The target is an aminoacyl-tRNA deacylase from Catenulispora, or possibly one domain of it: MSANLMMRSQVAADPVSPMTWLRVFELPCEVVSCREAANAKGFPLRHELKSLILKTDEGFAVVHLSGSEFLSLRQVKRFLKSDQARLATPHETASLGARPGAVSPFLPNLWRLPHLIDTDLLTLTWVSTNNGTLNSYIVFDPILLSRAETSSTGQFRRIE

The starting design is a 63-residue minibinder: MIDYSKFKTPKPDESFSEIARELFKEFDEYIKKYGAKNSPDVVLFLNPELLKEYIEELGKALQ

Backbone model:
């Protein structure tokens, strides 16, 4: 059993475990898409966190999946029992405090929203996304996303 | 600018430190290729209270 798998199992099985990790770093250039971010960092696209702001019947939510996967709005609607689900507009995104290409789940106005975590994402021991800007980045265990007050796991990716 | 000084936590136990060290070796190989060596490179050990502080500091830094 790999050390990463053991750590993940212990964290997942111990809901009172207080400690996790997050690593911050900077790159010399700015990027705006998961593919550009993966290329600039040398990270596999699968490890880039794709965080998408959605508007649903109950308001805004944030869905998280691997950068190599595509969102299924149908799966979101089914999970939430919501008649409507769509991507937030750029204006709505800006009103929540996020820049284009810099949608960090940890932004205060996003962190307090419901978080929908794709089950494939949780098979990874680490993911990477922005630190709120286009040249500052974080790497962290995606289990950290389940620490949001309102979080759910499910299948939100397209299955081909 | 995020002030990372408040995020220093007690030393993790040996087993957690070993898992973290192995995981960071994987990252180091990826990020060295793109010149991250001259950037801030900070590891935060986050309990729920410190996670809340990180979120608050992130919000302040981006206003």
């Amino acid at each position: 059993m790999s050390a990463n798998l053991m750590m993940r199992s212990q964290v997942a099985a111990d809901p009172v475990s207080p400690m996790t990790w997050l690593r911050v770093f900077e790159l010399p250039c700015e990027v705006v898409s998961c593919r550009e971010a993966a290329n600039a960092k040398g990270f596999p696209l699968r490890h880039e966190l794709k965080s998408l702001i959605l508007k649903t019947d109950e308001g805004f939510a944030v869905v998280h999946l691997s950068g190599s996967e595509f969102l299924s709005l149908r799966q979101v609607k089914r999970f939430l029992k919501s008649d409507q689900a769509r991507l937030a507009t750029p204006h709505e995104t800006a009103s929540l405090g996020a820049r284009p290409g810099a949608v960090s789940p940890f932004l205060p106005n996003l962190w307090r929203l419901p978080h929908l975590i794709d089950t494939d994402l949780l098979t990874l021991t680490w993911v990477s996304t922005n630190n709120g800007t286009l040249n500052s980045y974080i790497v962290f265990d995606p289990i950290l996303l389940s620490r949001a007050e309102t979080s759910s796991t499910g299948q939100f990716r397209r299955i081909e | 600018m995020i002030d990372y000084s408040k995020f220093k936590t007690p030393k993790p136990d040996e087993s957690f430190s070993e898992i973290a060290r192995e995981l960071f070796k994987e990252f180091d190989e990826y990020i060295k290729k793109y010149g991250a060596k001259n950037s801030p490179d900070v590891v935060l050990f986050l309990n729920p209270e410190l996670l809340k502080e990180y979120i608050e500091e992130l919000g302040k830094a981006l206003q």

The site centers on a target strand running from Thr20 to Glu26, which pairs with the binder's single strand through backbone hydrogen bonds. To one side, the binder's first helix covers the target's Trp21, Arg23, Phe43 and Trp126. To the other, its second helix lies along a largely hydrophobic surface that includes Leu22, Phe106, Leu107 and Trp111.

All structures and binding outcomes described here come from computation, not measurement. Each design is built on, and compared with, the best so far, called the incumbent.

## Design 1: F24D and Y54F

In the binder's first helix, Phe24 rests against the target's Trp21. In the second, Tyr54 contacts the target's Leu22 and Phe106 and hydrogen-bonds to Asn131. With both mutated, predicted affinity is essentially unchanged, and the starting design remains the incumbent.

Asp24 still touches Trp21 and forms a salt bridge with the target's Arg23, while the binder's Asp41 loses its own bridge to that arginine. Phe54 gives up the hydrogen bond but adds contact with the target's Ile138. The gains and losses may simply cancel.

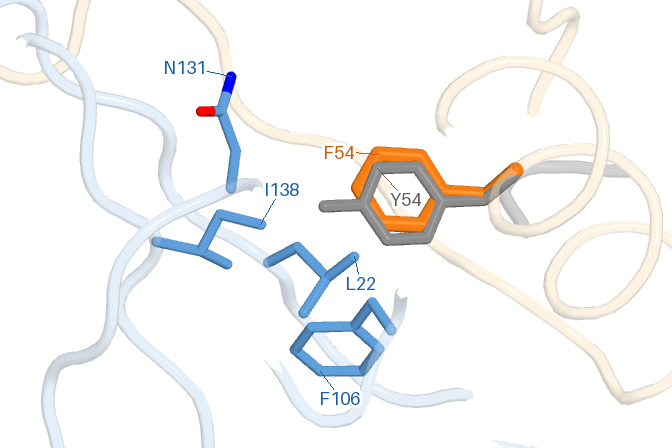
Y54F is shown beside the target's Leu22, Phe106, Asn131 and Ile138, with the old side chain gray, the new one orange and target residues blue. Dashes in these pictures mark polar contacts in a single prediction; the text counts only contacts that most of the models share.

## Design 2: F16E, L23R and F24S

Three hydrophobic residues of the first helix turn polar: Phe16, which lies on the target's Met19, and Leu23 and Phe24, which both lie on Trp21. The combination is predicted to boost binding and becomes the incumbent.

The binder's new Arg23 forms a salt bridge with the target's Asp141, Ser24 stays against Trp21, and Glu16 only grazes Ser17. The binder's Glu26 and Tyr30 also gain hydrogen bonds, to the target's Thr125 and the backbone of Gly42. The charge pair is a plausible contributor, though no mutation is tested alone.

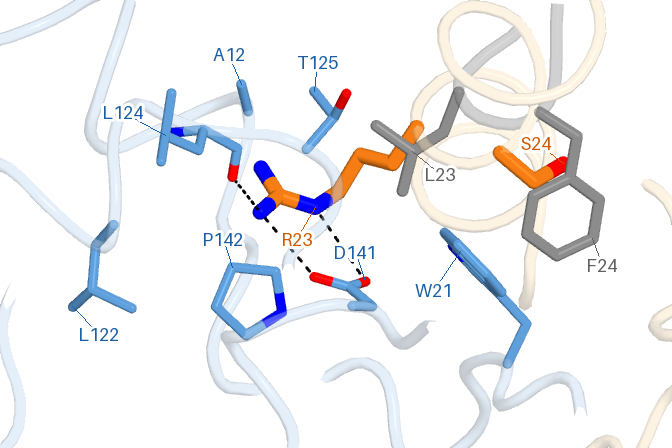
L23R and F24S appear near the target's Trp21, Thr125 and Asp141, with the old binder laid onto the new pose.

## Design 3: A20F and I55W

Ala20, in the first helix, sits against the target's Met19 and Thr20, while Ile55, in the second, meets Phe106, Pro108 and Trp111. Enlarging both is expected to reduce affinity sharply, and the incumbent stands.

The variant cannot be placed reliably on the target, so its contacts are unknown. Either aromatic ring could be too large for the space it inherits.

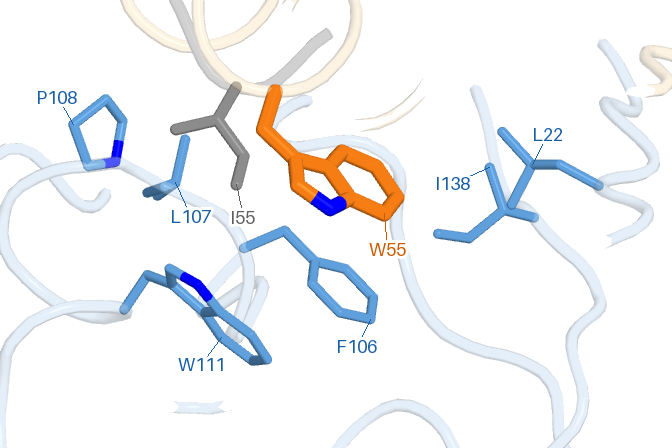
I55W is shown with the target's Phe106, Pro108, Trp111 and their neighbors.

## Design 4: S17L and P40S

Both residues are peripheral: Ser17 in the first helix brushes the target's Met19, and Pro40, just before the binder's strand, brushes Val24. Predicted affinity increases, and both mutations are carried forward.

Leu17 makes no lasting contact, and Ser40 only skims the target's Val24 to Glu26. The binder's Arg23 gains a hydrogen bond to the target's Thr20, while Tyr4 loses one to Asn131. These contacts hardly explain the gain. Leucine may stabilize the helix, or serine may relax the approach to the strand.

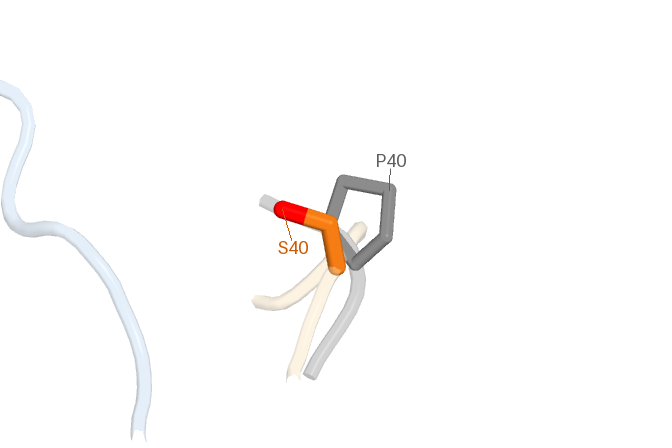
P40S is shown with no target residue close enough to be drawn.

## Design 5: A20E, F45M and L62Q

The binder's Ala20 touches the target's Met19 and Thr20, Phe45 on the strand touches Trp21, and Leu62 near the chain's end touches Gly132. Together the mutations are predicted to diminish binding, so none is kept.

Glu20 contacts Trp21 instead, Met45 reaches Met19 as well as Trp21, and Gln62 meets the target's Leu107 and hydrogen-bonds to the Gly132 backbone. New contacts evidently need not mean improvement. A charge in place of the small alanine, or the loss of a rigid ring at 45, may outweigh them.

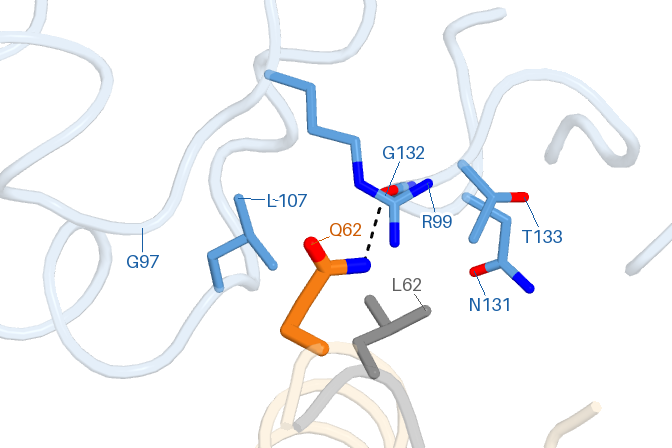
L62Q is shown near the target's Leu107, Asn131, Gly132 and Thr133.

## Design 6: P48Y and I55W

Pro48, at the start of the second helix, leans on the target's Pro18, and Ile55 lies against Phe106, Pro108 and Trp111. Predicted affinity decreases steeply when both become aromatic, leaving the incumbent in place.

Again no trustworthy binding arrangement emerges. Trp55 is common to this design and design 3, which suggests crowding at that position, although its partner mutations could also be responsible.

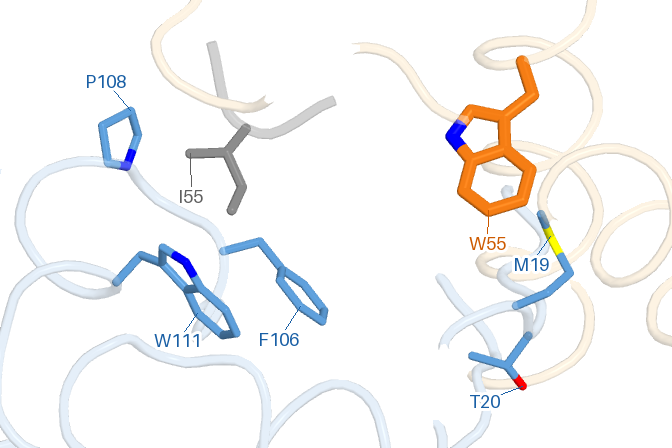
I55W appears near the target's Phe106, Pro108 and Trp111, with the variant laid onto the earlier design's pose.

## Design 7: D41F and Y54Q

Asp41, on the binder's strand, forms a salt bridge with the target's Arg23 and touches Phe25. Tyr54 holds the target's Leu22, Phe106 and Asn131. This pair of mutations is expected to reduce affinity and is not adopted.

The binder shifts on the target. Phe41 settles against Trp21 and Arg23, while Gln54 no longer engages the target consistently. Losing the ring at 54 is a likely cost, since glutamine offers little to a hydrophobic surface.

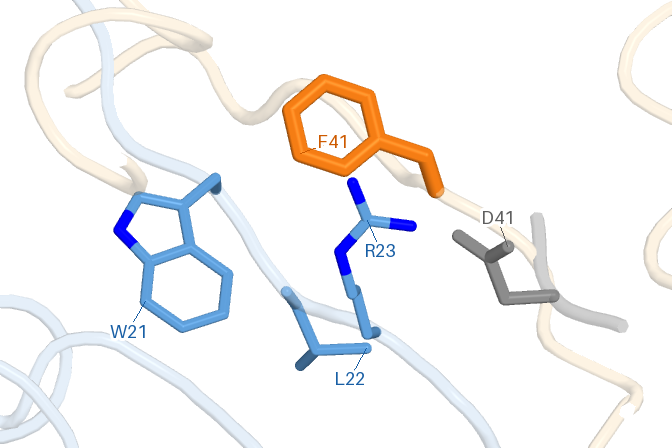
D41F is shown with the target's Trp21, Leu22 and Arg23, the old binder laid onto the new pose.

## Design 8: L46Y and Y54L

The strand residue Leu46 pairs with the backbone of the target's Thr20 and contacts Leu22 and Leu144. Tyr54 shares Leu22 and also reaches Phe106 and Asn131. The design is predicted to diminish binding greatly, and the incumbent stays.

Tyr46 keeps the backbone bond and Leu144, but trades Leu22 for Thr20 and Arg147. Leu54 retains only Leu22. The hydrophobic cluster probably depends on shape, with a compact residue at 46 and a longer, flat one at 54.

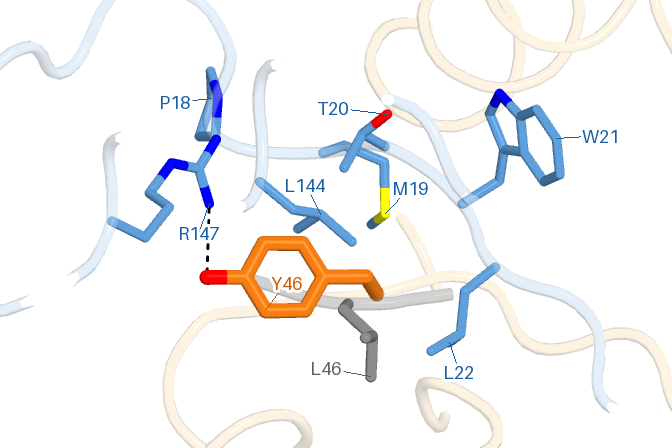
L46Y is shown among the target's Thr20, Leu22, Leu144 and Arg147.

## Design 9: Y30L and V42P

Tyr30, in the first helix, covers the target's Phe43, Pro44 and Trp126 and hydrogen-bonds to the Gly42 backbone. Val42, on the binder's strand, pairs with the backbone of the target's Val24. A large decrease in predicted affinity follows, and neither mutation is kept.

The modelled complex is too uncertain to read. Proline lacks a backbone NH and could disrupt strand pairing, while leucine can supply neither tyrosine's broad face nor its hydroxyl.

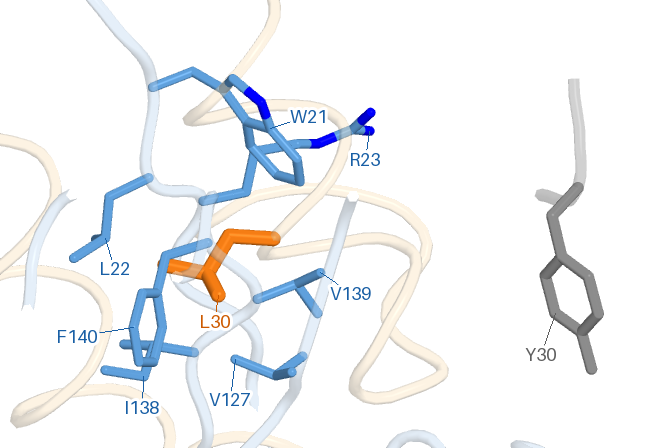
Y30L is shown with the target's Trp21, Arg23 and Val139, the variant laid onto the earlier design's pose.

## Design 10: R23F and L58V

The binder's Arg23 hydrogen-bonds to the target's Thr20 and Trp21 and pairs with Asp141. Leu58, in the second helix, contacts the target's Phe106, Leu107 and Asn131. Replacing them is expected to reduce affinity substantially, so the incumbent holds.

Phe23 lies against Trp21 and Asp141 but cannot form a salt bridge, and the shorter Val58 reaches only Leu107. Both helices lose anchoring contacts, and either loss could matter.

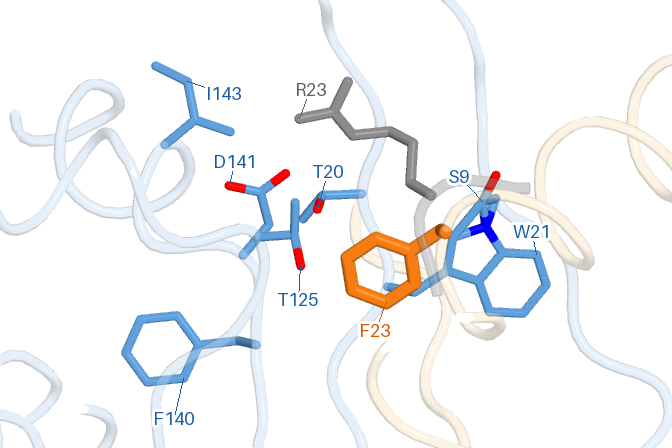
R23F is shown beside the target's Thr20, Trp21 and Asp141.

## Design 11: D41K and F45Y

Both mutations fall on the binder's strand, where Asp41 engages the target's Arg23 and Phe25, and Phe45 rests on Trp21. They are predicted to boost binding, and this design becomes the incumbent.

Lys41 gives up the salt bridge but lies against the target's Val24 and forms a backbone hydrogen bond with it. Tyr45 spans Met19 and Trp21, as Met45 did, but keeps a ring. The binder's Lys37 also gains hydrogen bonds to the backbone of the target's Asn39 and Ala40. A better seated strand and loop may account for the gain, which cannot be assigned to one mutation.

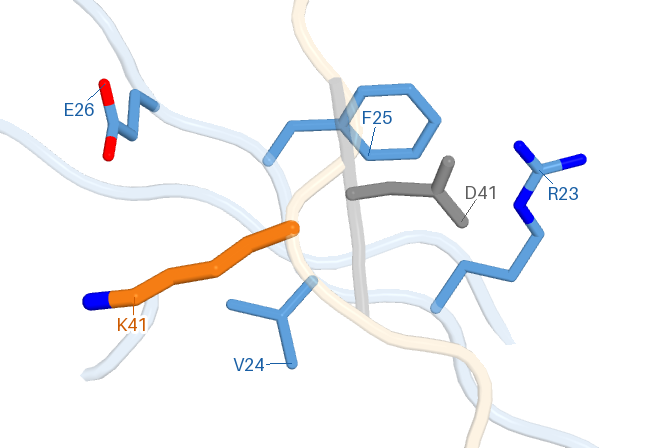
D41K is shown alongside the target's Arg23, Val24, Phe25 and Glu26.

## Design 12: P12W, R23Y and S39V

In the binder, the loop residue Pro12 touches the target's Met19, Arg23 binds Trp21 and Asp141, and Ser39, in another loop, pairs with the backbone of Glu26. Predicted affinity decreases markedly with these mutations, and they are discarded.

Trp12 covers the target's Pro18 and Met19, Tyr23 moves to Met7, Arg8 and Met19, and Val39 touches Phe25 but loses the backbone bond. As in design 10, an aromatic residue at 23 forfeits the Asp141 salt bridge, strengthening the inference that this pairing matters.

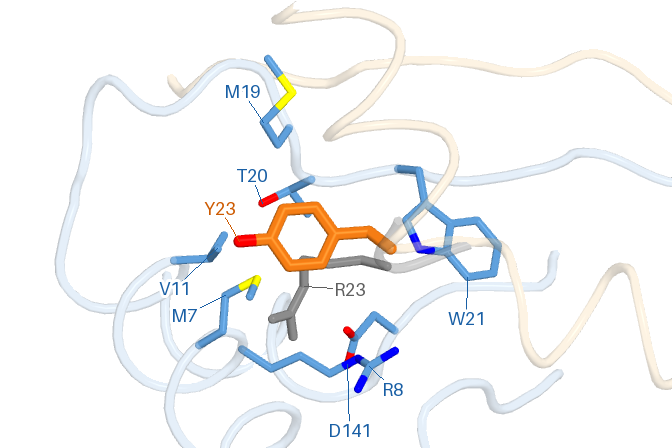
R23Y appears with the target's Met7, Arg8, Met19, Trp21 and Asp141.

## Design 13: R21K and S24D

In the first helix, Arg21 has no persistent target contact, and Ser24 touches the target's Trp21. The mutations are expected to reduce affinity, and the incumbent is retained.

Lys21 also stays clear of the target. Asp24 keeps Trp21 and bridges to the target's Arg23, while the binder's Ile31, Lys37 and Asn38 each lose a contact. The cause is unclear, but as in design 1, this added salt bridge brings no net gain.

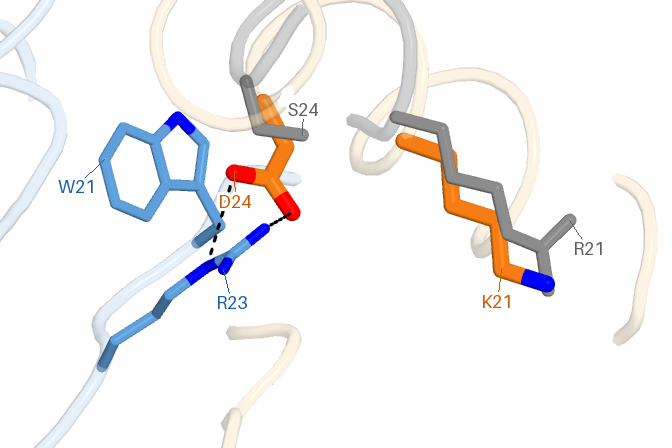
S24D and R21K are shown with the target's Trp21 and Arg23.

## Design 14: A36I and K41E

The binder's loop residue Ala36 stands off the target, while Lys41 contacts the target's Val24 and pairs with its backbone. Mutating both leaves predicted affinity about level, and the incumbent is unchanged.

Ile36 reaches the target's Phe25. Glu41 exchanges the Val24 interactions for Phe25 and a salt bridge with Arg23. Position 41 appears to accept either charge, although Ile36 could be masking a cost.

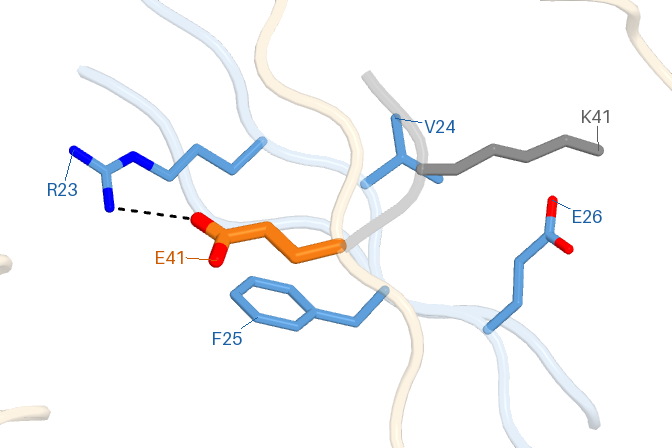
K41E is shown next to the target's Arg23, Val24, Phe25 and Glu26.

## Design 15: I2H, K41N and Y54F

Near the binder's N terminus, Ile2 grazes the target's Asn131. Lys41 pairs with the target's Val24, and Tyr54 contacts Leu22 and Phe106 and hydrogen-bonds to Asn131. The triple mutation is predicted to diminish binding and is set aside.

His2 drifts free, Asn41 turns to the target's Arg23 and Phe25, and Phe54 keeps its hydrophobic partners without the hydrogen bond. The binder's Lys37 also loses its hold. Since Y54F was tolerated in design 1, several small losses may be adding up.

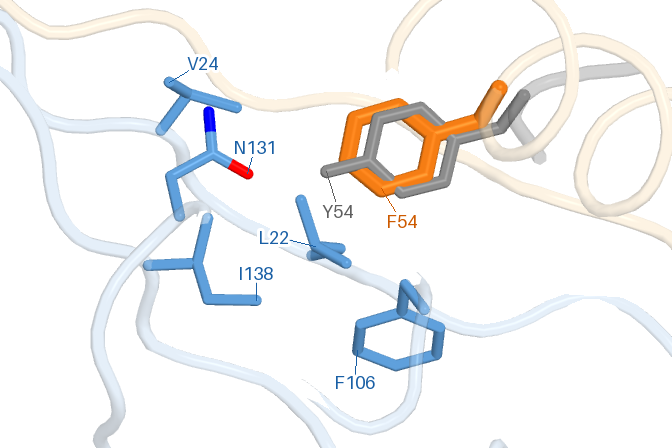
Y54F is shown with the target's Leu22, Val24, Phe106, Asn131 and Ile138.

## Design 16: E26L and P48K

The binder's Glu26, in the first helix, hydrogen-bonds to the target's Thr125 and touches Trp126, while Pro48 meets Pro18. Predicted affinity decreases, so the incumbent continues.

Leu26 touches Thr125 but cannot hydrogen-bond through its side chain, and Lys48 finds no regular partner. The binder's Ser39 also loses its backbone pairing. The missing polar contact may be to blame, as may the loss of a proline well suited to starting a helix.

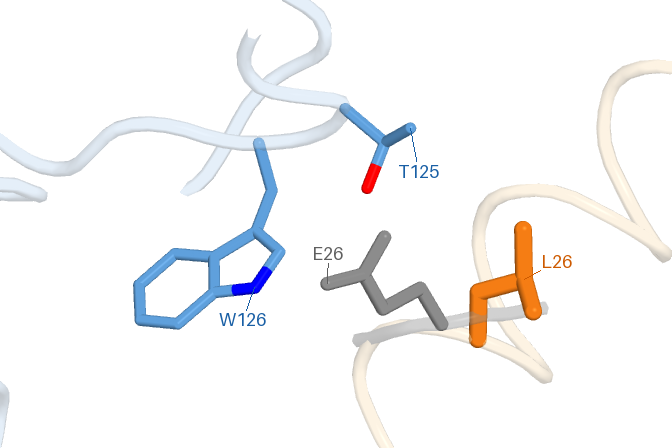
E26L is shown beside the target's Thr125 and Trp126.

## Design 17: F27L, Y30W and L58R

Phe27 is the hub of the first helix, touching the target's Trp21, Arg23, Phe25, Phe43, Trp126 and Val139. Tyr30 binds Gly42, Phe43, Pro44 and Trp126, and Leu58 rests on Phe106 and Leu107. Changing all three is expected to reduce affinity severely, and none is carried forward.

Leu27 loses Trp21, Phe25 and Phe43. Trp30 keeps the hydrophobic contacts but not the bond to Gly42, and Arg58 disengages from its nonpolar patch. The drop probably reflects weakened packing on both sides of the strand.

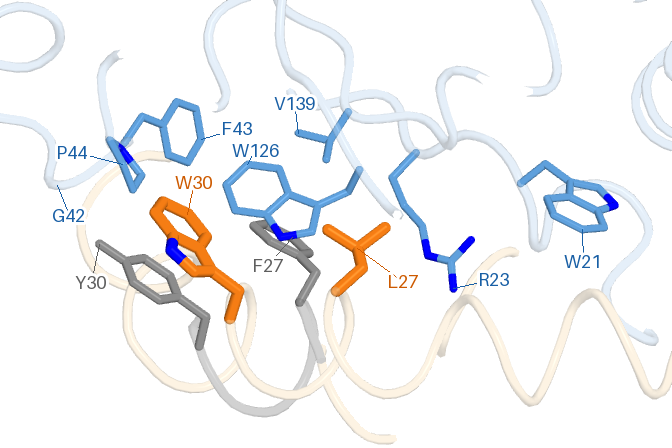
F27L and Y30W appear among the target's Trp21, Gly42, Phe43, Pro44 and Trp126.

## Design 18: E26D and K37H

The binder's Glu26 engages the target's Thr125 and Trp126. Its loop residue Lys37 hydrogen-bonds to the backbone of the target's Asn39 and Ala40 and touches Lys41. Predicted affinity scarcely moves, and the incumbent stays.

Asp26 preserves the Thr125 hydrogen bond, unlike Leu26, so a carboxylate of either length seems adequate. His37 makes only glancing contacts, suggesting that the lysine's hydrogen bonds are dispensable.

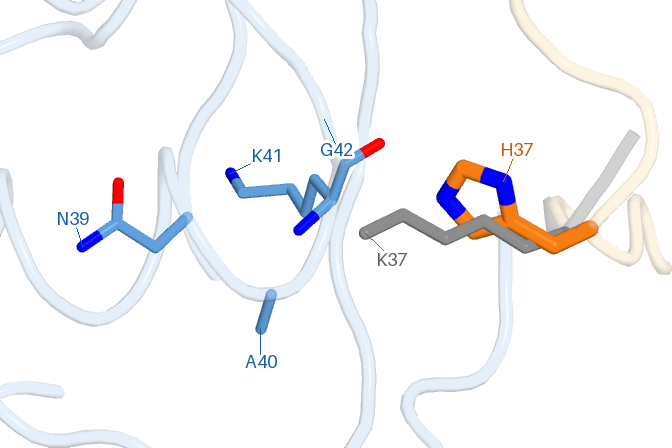
K37H is shown near the target's Asn39, Ala40, Lys41 and Gly42.

## What the target asks of a binder

The best design overall is design 11, which carries F16E, S17L, L23R, F24S, P40S, D41K and F45Y. Its modelled interface is confident, and its predicted affinity is far above that of the starting design.

Its sequence is: MIDYSKFKTPKPDESELEIARERSKEFDEYIKKYGAKNSSKVVLYLNPELLKEYIEELGKALQ

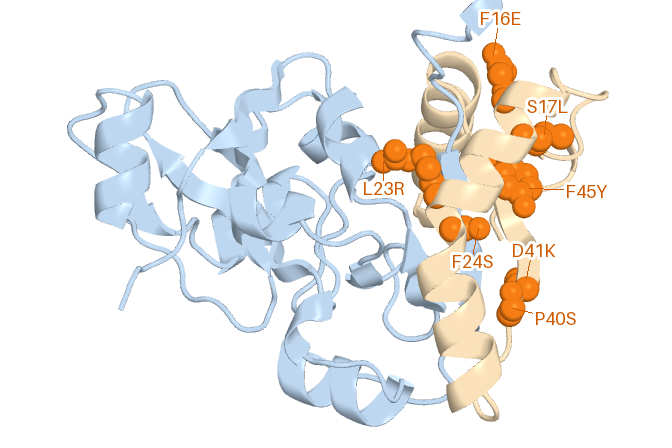
The whole final complex is shown with the target pale blue, the binder pale orange and side chains that differ from the start as orange spheres.

Because mutations were always made in groups, preferences at single positions are inferences. The predictions favor a binder strand whose Val42, Leu44 and Leu46 pair with the backbone of the target's Val24, Leu22 and Thr20, with an aromatic residue at 45 over Met19 and Trp21. On the first helix they favor a small residue at 20, arginine at 23 for the target's Asp141, and a carboxylate at 26 for Thr125. Phe27 and Tyr30 supply the rings that cover the surface around the target's Trp126 and Phe43. On the second helix they favor proline at 48, an aromatic residue at 54, preferably tyrosine, and the aliphatic Ile55 and Leu58 against the target's Phe106 and its neighbors. Binder positions 37 and 41 appear more forgiving.

The predictions disfavor proline within the strand, bulky rings at 20, 46 or 55, aromatic replacements for the binder's Arg23, and a shorter or charged residue at 58. An extra salt bridge to the target's Arg23 shows no predicted benefit. The designs expected to bind best keep the strand paired and the hydrophobic surfaces closely fitted, with polar partners placed for the target's Asp141 and Thr125.